A glycine sits partway along a helix of this target, a protein with a tyrosine-specific phosphatase domain from Candidatus Wildermuthbacteria. Having no side chain, it leaves a hollow among its oily neighbours, and a 68-residue minibinder is modelled against that surface.

Target: MIGIGTAKEGRQKAAEGSVFVINVAEVELNPSAHLCCPVNDGDEQKPRFSIAVLDGLATIIQEKVNEGQEVFVHCEGGLWRSPLVVAWYYKRYGNMSLAQAYEKVRKIRPNLKEVLDWMIVRP

Starting binder: QVFYVQIRLVDDRIYLEIVDDDGDKANVILPPEDAKKFLKAARENGVKLKLYADGEVRELLEDFDEEQ

Computed backbone of the complex, before any changes:
């Protein structure tokens, strides 16, 4: 199972100790996360999300899921960065498009904001 | 395209600083066992990596570093 949420929820999950916690915002928001990968949030004209990083995170998520480990991915608000990371995982390993992956993620995070294509790919 | 990765071990966590050809940086902090998987995934997706690590870290990443 893969959860998505806020930094507050991420700190709670890390304190409980049974969930692999991925913080994709600033380290200071959850220093106890098992993996921290600060991903810049933006709507600028340049890509802000490295495909290599997204693919690496997706591989980690898949390995934890294969081990039967619950995963929780968070940023600050749980609306932009962490939904992208989980959607990218479903795209890579769930045999679906990014759009389909976002629809799957929206079932657990209804108010998510999709990252624009130019933010993911390099010009 | 080449990514340049500085790898450090601090307090039982691996710190990856990843810089692309455009100079954009990403930082990843994760357990040592997961660092190998992270870097292998990037390479399997066609990303060329140049790794810079001390000997302590290289032993932890031995399978990956054999290509360097």
């Amino acid at each position: 199972m893969i959860g998505i949420g806020t930094a507050k929820e991420g700190r709670q999950k890390a304190a409980e100790g049974s969930v692999f916690v991925i913080n994709v915002a600033e380290v200071e928001l959850n220093p106890s996360a098992h993996l921290c990968c600060p991903v810049n949030d933006g709507d600028e004209q340049k890509p802000r999300f490295s495909i290599a990083v997204l693919d690496g995170l997706a591989t980690i998520i898949q390995e934890k899921v294969n081990e039967g480990q619950e995963v929780f991915v968070h940023c600050e608000g749980g609306l932009w960065r962490s939904p992208l990371v989980v959607a990218w995982y479903y795209k890579r390993y769930g045999n679906m498009s990014l759009a389909q992956a976002y629809e799957k993620v929206r079932k657990i995070r209804p108010n998510l904001k999709e990252v624009l294509d130019w933010m993911i790919v390099r010009p | 395209q080449v990514f340049y990765v500085q790898i450090r071990l601090v307090d039982d966590r691996i710190y990856l600083e990843i810089v692309d050809d455009d100079g954009d940086k990403a930082n990843v902090i994760l357990p040592p066992e997961d660092a190998k998987k992270f870097l292998k995934a990037a390479r399997e997706n066609g990303v060329k990596l140049k790794l810079y690590a001390d000997g302590e870290v290289r032993e932890l990443l031995e399978d990956f570093d054999e290509e360097q």

Every structure and binding effect here comes from prediction, and none from measurement.

The glycine is the target's Gly56, flanked by Val53, Leu57 and Ile60. The binder lays its helix across this patch, while its third strand runs beside the target's Leu35, Cys36 and Cys37, with binder Ile29 hydrogen-bonded to Cys36 backbone to backbone. The starting binder is the current lead.

## Trial 1: L30Y and F38Y

Suppose L30Y and F38Y enter the binder together. What happens to binding?

Result: It is predicted to weaken sharply. In the current lead, strand residue Leu30 rests on the target's Leu35, and helix residue Phe38 covers the patch around the target's Gly56. The variant has no reliable pose. Extra bulk or a buried hydroxyl may be responsible, at either position.

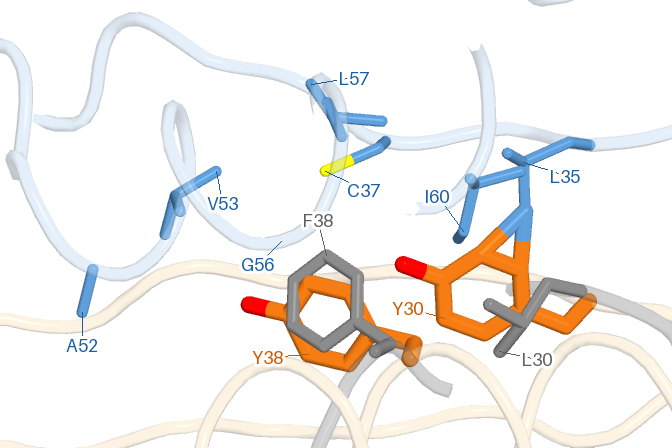
F38Y and L30Y near target Leu35, Gly56 and Ile60, with old side chains gray, new ones orange and target residues blue. Each close-up shows one of several predicted models, with close polar atoms joined by dashes; the discussion ignores those that don't recur across predictions.

## Trial 2: D22Y and A26N

Assume D22Y and A26N are introduced. Is binding predicted to drop?

Result: No, it is predicted to rise. The binder's loop residue Asp22 has no lasting partner, whereas tyrosine reaches the target's Val121. On the third strand, Ala26 only grazes the target's Val53, and asparagine settles against it. Either larger side chain could help by covering more surface. Both join the current lead.

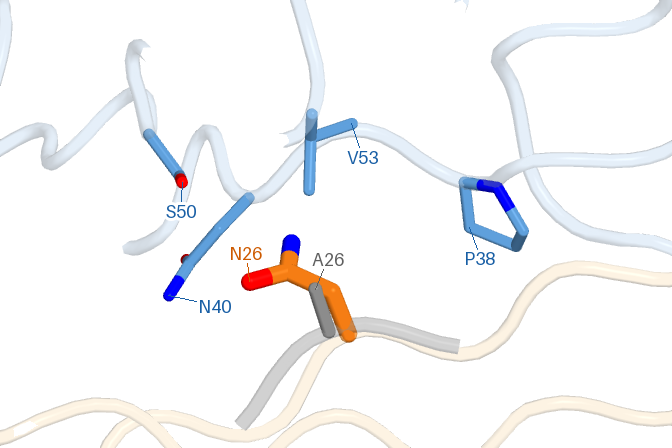
A26N beside target Pro38, Asn40, Ser50 and Val53.

## Trial 3: F38M and A41N

Is the variant with F38M and A41N a gain or a loss?

Result: Seemingly neither; the prediction is a wash. The binder's Met38 keeps the target's Gly56, Leu57 and Ile60 but gives up Val53. One turn along the helix, Asn41 touches the target's Thr59 as alanine does and adds a hydrogen bond to it. The edits may offset each other or both matter little, and neither is kept.

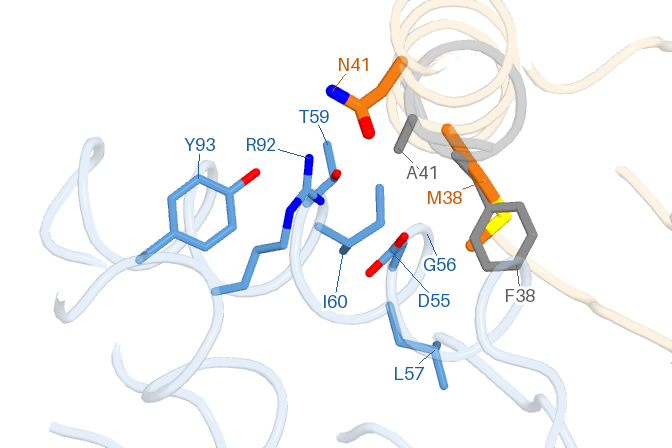
F38M and A41N with target Gly56, Leu57, Thr59 and Ile60.

## Trial 4: K37I

Is K37I affinity-enhancing, affinity-reducing or neutral?

Result: Affinity-enhancing, by prediction. Lys37, on the binder's helix, forms salt bridges with the target's Glu63 and Glu67. Isoleucine gives these up and lies against the target's Thr59, Ile60 and Glu63. Exposed salt bridges often earn little because water competes for the charges, so extending the nonpolar contact is plausibly the better bargain. Ile37 enters the current lead.

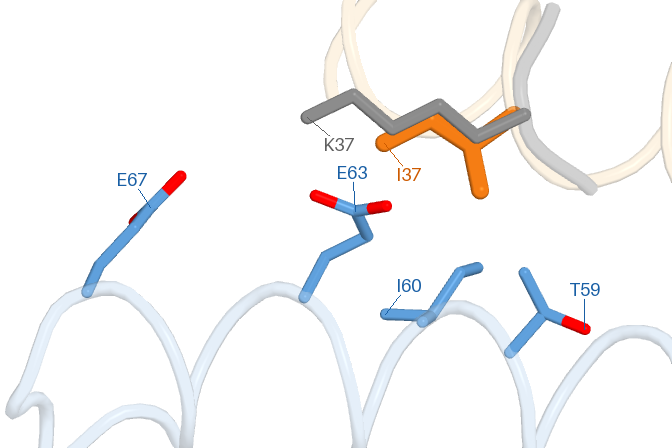
K37I facing target Thr59, Ile60, Glu63 and Glu67.

## Trial 5: R13S

Would R13S make a stronger or a weaker candidate?

Result: Weaker, the prediction suggests. From the binder's second strand, Arg13 hydrogen-bonds to the backbone of the target's Ala33. Serine makes no lasting contact, presumably because it is too short to reach that loop. Arg13 stays.

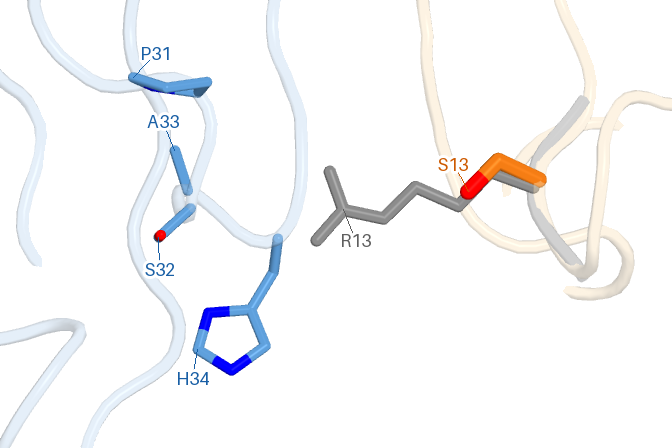
R13S beside the target loop from Pro31 to His34.

## Trial 6: Q1R and I37M

Imagine the current lead with only Q1R and I37M changed. How does its affinity compare?

Result: Predicted affinity is lower. At the binder's N-terminus, arginine keeps glutamine's contact with the target's Pro123 and adds a hydrogen bond to the backbone of Arg122. Met37 holds the target's Thr59 and Ile60 but loses Glu63. Flexible methionine may fit less snugly than isoleucine, though either edit could be at fault, and several contacts gained elsewhere leave the loss partly unexplained.

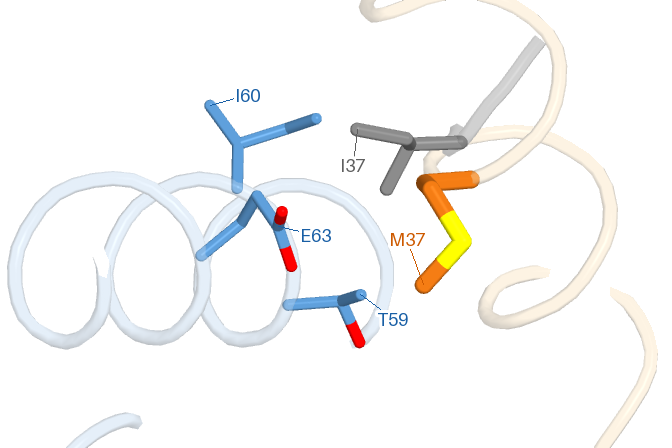
I37M against target Thr59, Ile60 and Glu63.

## Trial 7: L30I and I37T

Suppose we introduce L30I and I37T. What becomes of binding?

Result: It would probably weaken. The binder's Ile30 still touches the target's Leu35, and Thr37 keeps isoleucine's partners while adding a hydrogen bond to the target's Glu63. Those contacts do not explain the decline. Altered branching at position 30 or greater polarity at 37 might, as might the binder's Asp34 now lying near the like-charged Glu63.

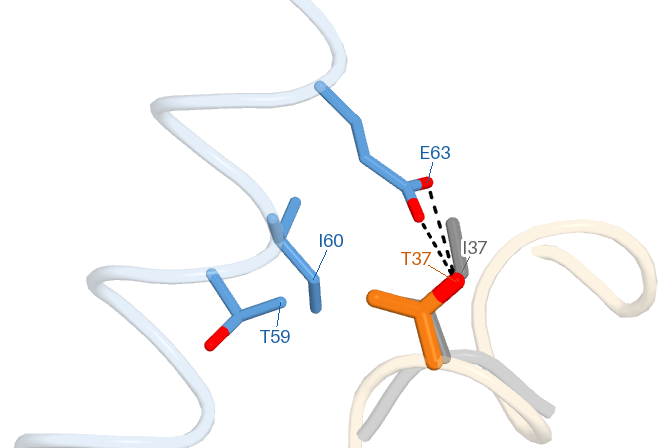
I37T with target Thr59, Ile60 and Glu63.

## Trial 8: F3L

Assume F3L is made. Is binding predicted to drop?

Result: No, it is predicted to stay about level. Phe3, on the binder's first strand, leans on the target's Ala52, which leucine scarcely reaches. That contact apparently contributes little, and the current lead keeps Phe3.

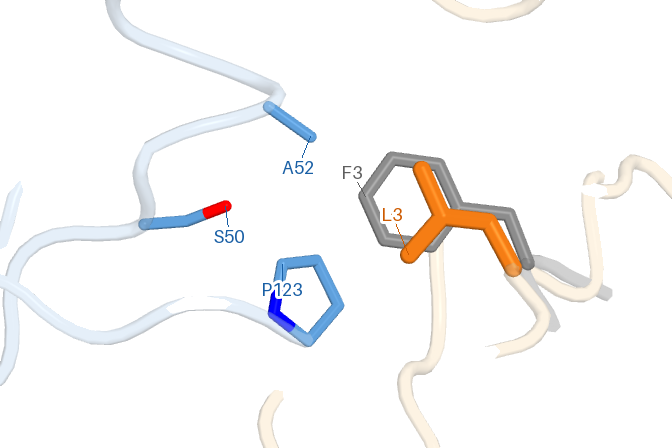
F3L near target Ser50, Ala52 and Pro123.

## Trial 9: L30A and D34Q

Would you call L30A with D34Q a gain or a loss?

Result: A large predicted loss. The binder's Ala30 still meets the target's Leu35, but with much less side chain. On the binder's helix, Gln34 trades aspartate's salt bridge to the target's Lys64 for contact with Phe20, Leu35 and Ile60. A cavity, the missing charge pair or an amide among oily groups could each be costly.

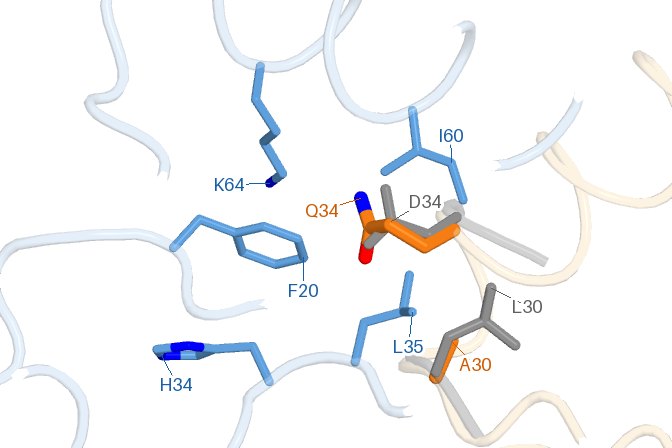
D34Q and L30A among target Phe20, Leu35, Ile60 and Lys64.

## Trial 10: Q1K and F38V

How would you classify Q1K with F38V: enhancing, reducing or neutral?

Result: Strongly affinity-reducing, as computed. The current lead has Gln1 on the target's Pro123 and Phe38 on its Val53, Gly56 and Ile60, but the variant cannot be placed with confidence. Valine may be too short to fill the hollow over the glycine, although its effect cannot be separated from the lysine's.

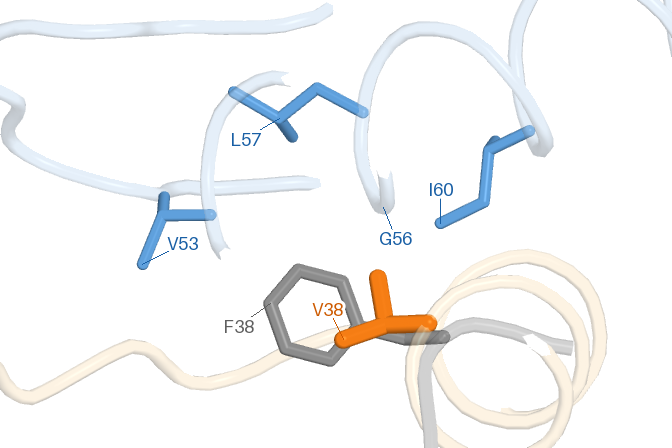
F38V, with the variant laid onto the earlier design's pose, beside target Val53, Gly56, Leu57 and Ile60.

## Trial 11: E33R and A42F

Do E33R and A42F make a stronger or a weaker candidate?

Result: Stronger, the model indicates. Neither original helix residue has a steady partner. The binder's Arg33 now pairs with the target's Glu67, despite the positive Lys64 nearby, and Phe42 covers the target's Ala52 and Val53. Either the charge pair or the added nonpolar contact could account for the gain.

Other contacts shift too. Binder Asp20 forms a salt bridge with target Arg48, binder Asn26 bonds to the backbone of target Pro38, and binder Tyr22 leaves target Val121. Both edits pass into the current lead.

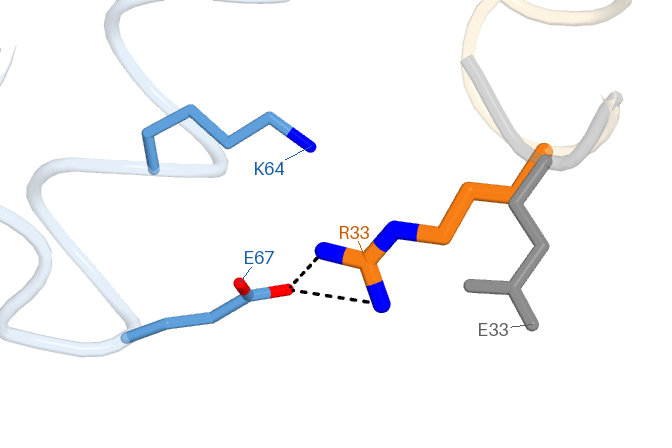
E33R near target Lys64 and Glu67.

## Trial 12: L30F and L51I

Picture a version differing only by L30F and L51I. How does its affinity compare?

Result: Predicted affinity is much lower. The binder's Phe30 reaches beyond the target's Leu35 to Cys37 and Ile60, while the binder's Phe38 loses Leu57 and Ile60. The new ring seems to crowd out its neighbour. Position 51, on the binder's fourth strand, has no steady target contact either way, though it could affect the fold.

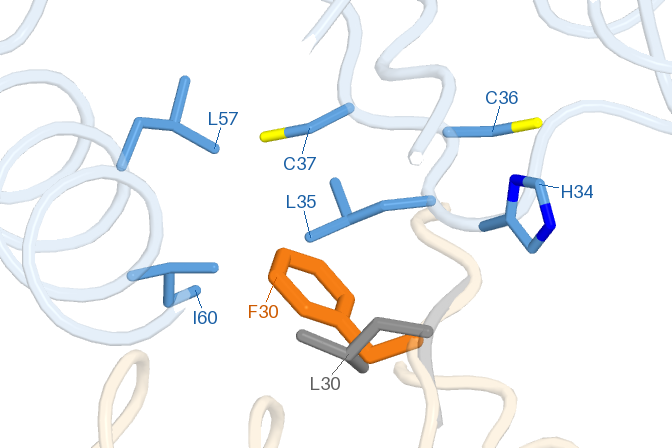
L30F among target Leu35, Cys37, Leu57 and Ile60.

## Trial 13: R13W and N27T

Suppose R13W and N27T are introduced. What happens to binding?

Result: It would likely weaken a great deal. The binder's Trp13 rests on the target's His34 but lacks arginine's bond to the Ala33 backbone. On the third strand, Thr27, like asparagine, only brushes the target around Cys36 and Pro38. The lost bond fits the serine outcome, but the steeper fall could involve either edit.

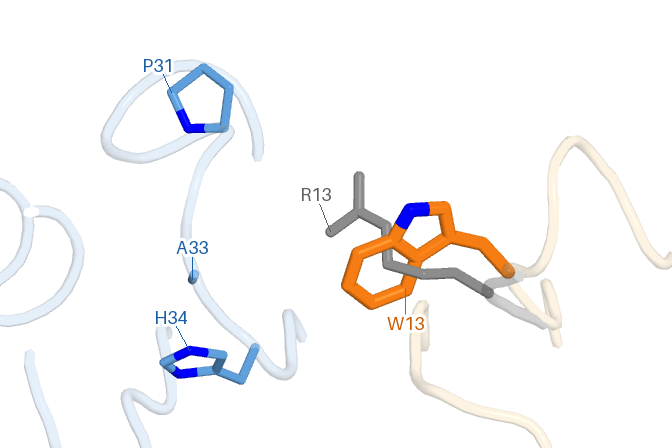
R13W beside target Pro31, Ala33 and His34.

## Trial 14: F38M

Assume F38M is made on its own. Is binding predicted to drop?

Result: No, it is predicted to hold roughly steady. The binder's Met38 loses the target's Cys37 and Val53 but still covers Gly56, Leu57 and Ile60. A long nonpolar side chain apparently suffices here, even without a ring. The current lead retains Phe38.

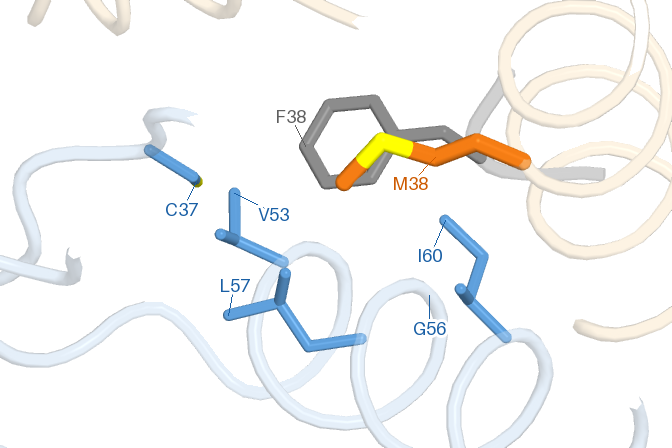
F38M over target Cys37, Val53, Gly56, Leu57 and Ile60.

## Trial 15: Q1T and R13Y

In your view, is Q1T with R13Y a gain or a loss?

Result: A loss, as modelled. The binder's Thr1 touches the target's Pro123 without the hydrogen bond that Gln1 now makes to its backbone. Tyr13 only skims the target's His34 and forfeits the bond to Ala33. Either missing bond may matter, as may the lost salt bridge between binder Asp20 and target Arg48.

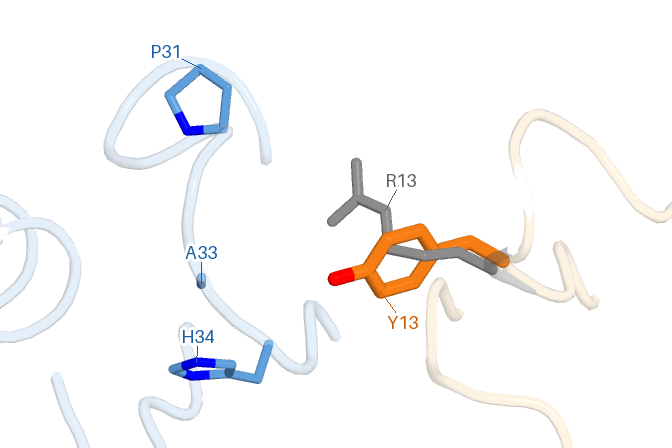
R13Y near target Pro31, Ala33 and His34.

## Trial 16: Q1Y and N45Y

Is Q1Y with N45Y enhancing, reducing or neutral?

Result: Predicted affinity is greatly reduced. The binder's Tyr1 lies on the target's Pro123 without bonding to its backbone. On the binder's helix, Tyr45 keeps the target's Ala52 and Pro123 and gains Ile51, but loses asparagine's hydrogen bond to Asp55. The salt bridge to target Arg48 also goes. Added ring surface seems a poor substitute for these polar links, though the blame cannot be divided.

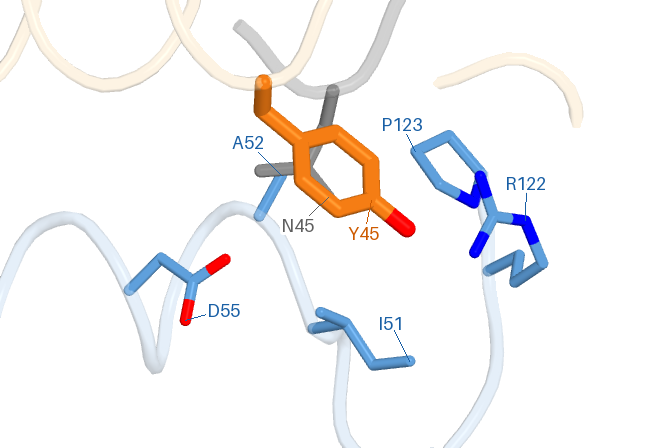
N45Y among target Ile51, Ala52, Asp55, Arg122 and Pro123.

## What the target asks of a binder

The best design comes from trial 11 and carries D22Y, A26N, E33R, K37I and A42F. It is predicted to bind far better than the start, with a confidently modelled interface.

Final binder: QVFYVQIRLVDDRIYLEIVDDYGDKNNVILPPRDAKIFLKAFRENGVKLKLYADGEVRELLEDFDEEQ

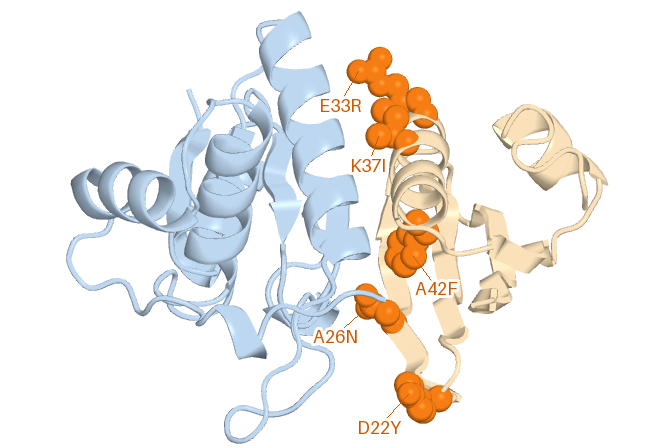
The whole final complex, with the target pale blue, the binder pale orange and side chains that differ from the start as orange spheres.

The predictions favor a nonpolar centre on the binder's helix: phenylalanine or methionine at 38 over the target's Gly56, and isoleucine at 37 against its Thr59 and Ile60. Phe42 extends this surface, though its benefit is shared with Arg33, just as Tyr22's is with Asn26. On the adjoining strand, they favor keeping Ile29's backbone pairing and Leu30, since every variant replacing that leucine fares worse, albeit always with a second edit.

Around the centre, they favor polar side chains that reach a partner. Binder Arg13 bonds to the backbone of target Ala33 and has the clearest support. Binder Arg33, Asp34 and Asn45 meet target Glu67, Lys64 and Asp55 respectively, and binder Asp20 and Asp24 meet target Arg48.

The predictions argue against replacing Arg13 and, less certainly, against resizing position 30, putting valine or tyrosine at 38, or trading the hydrogen bonds at 1 and 45 for aromatic bulk.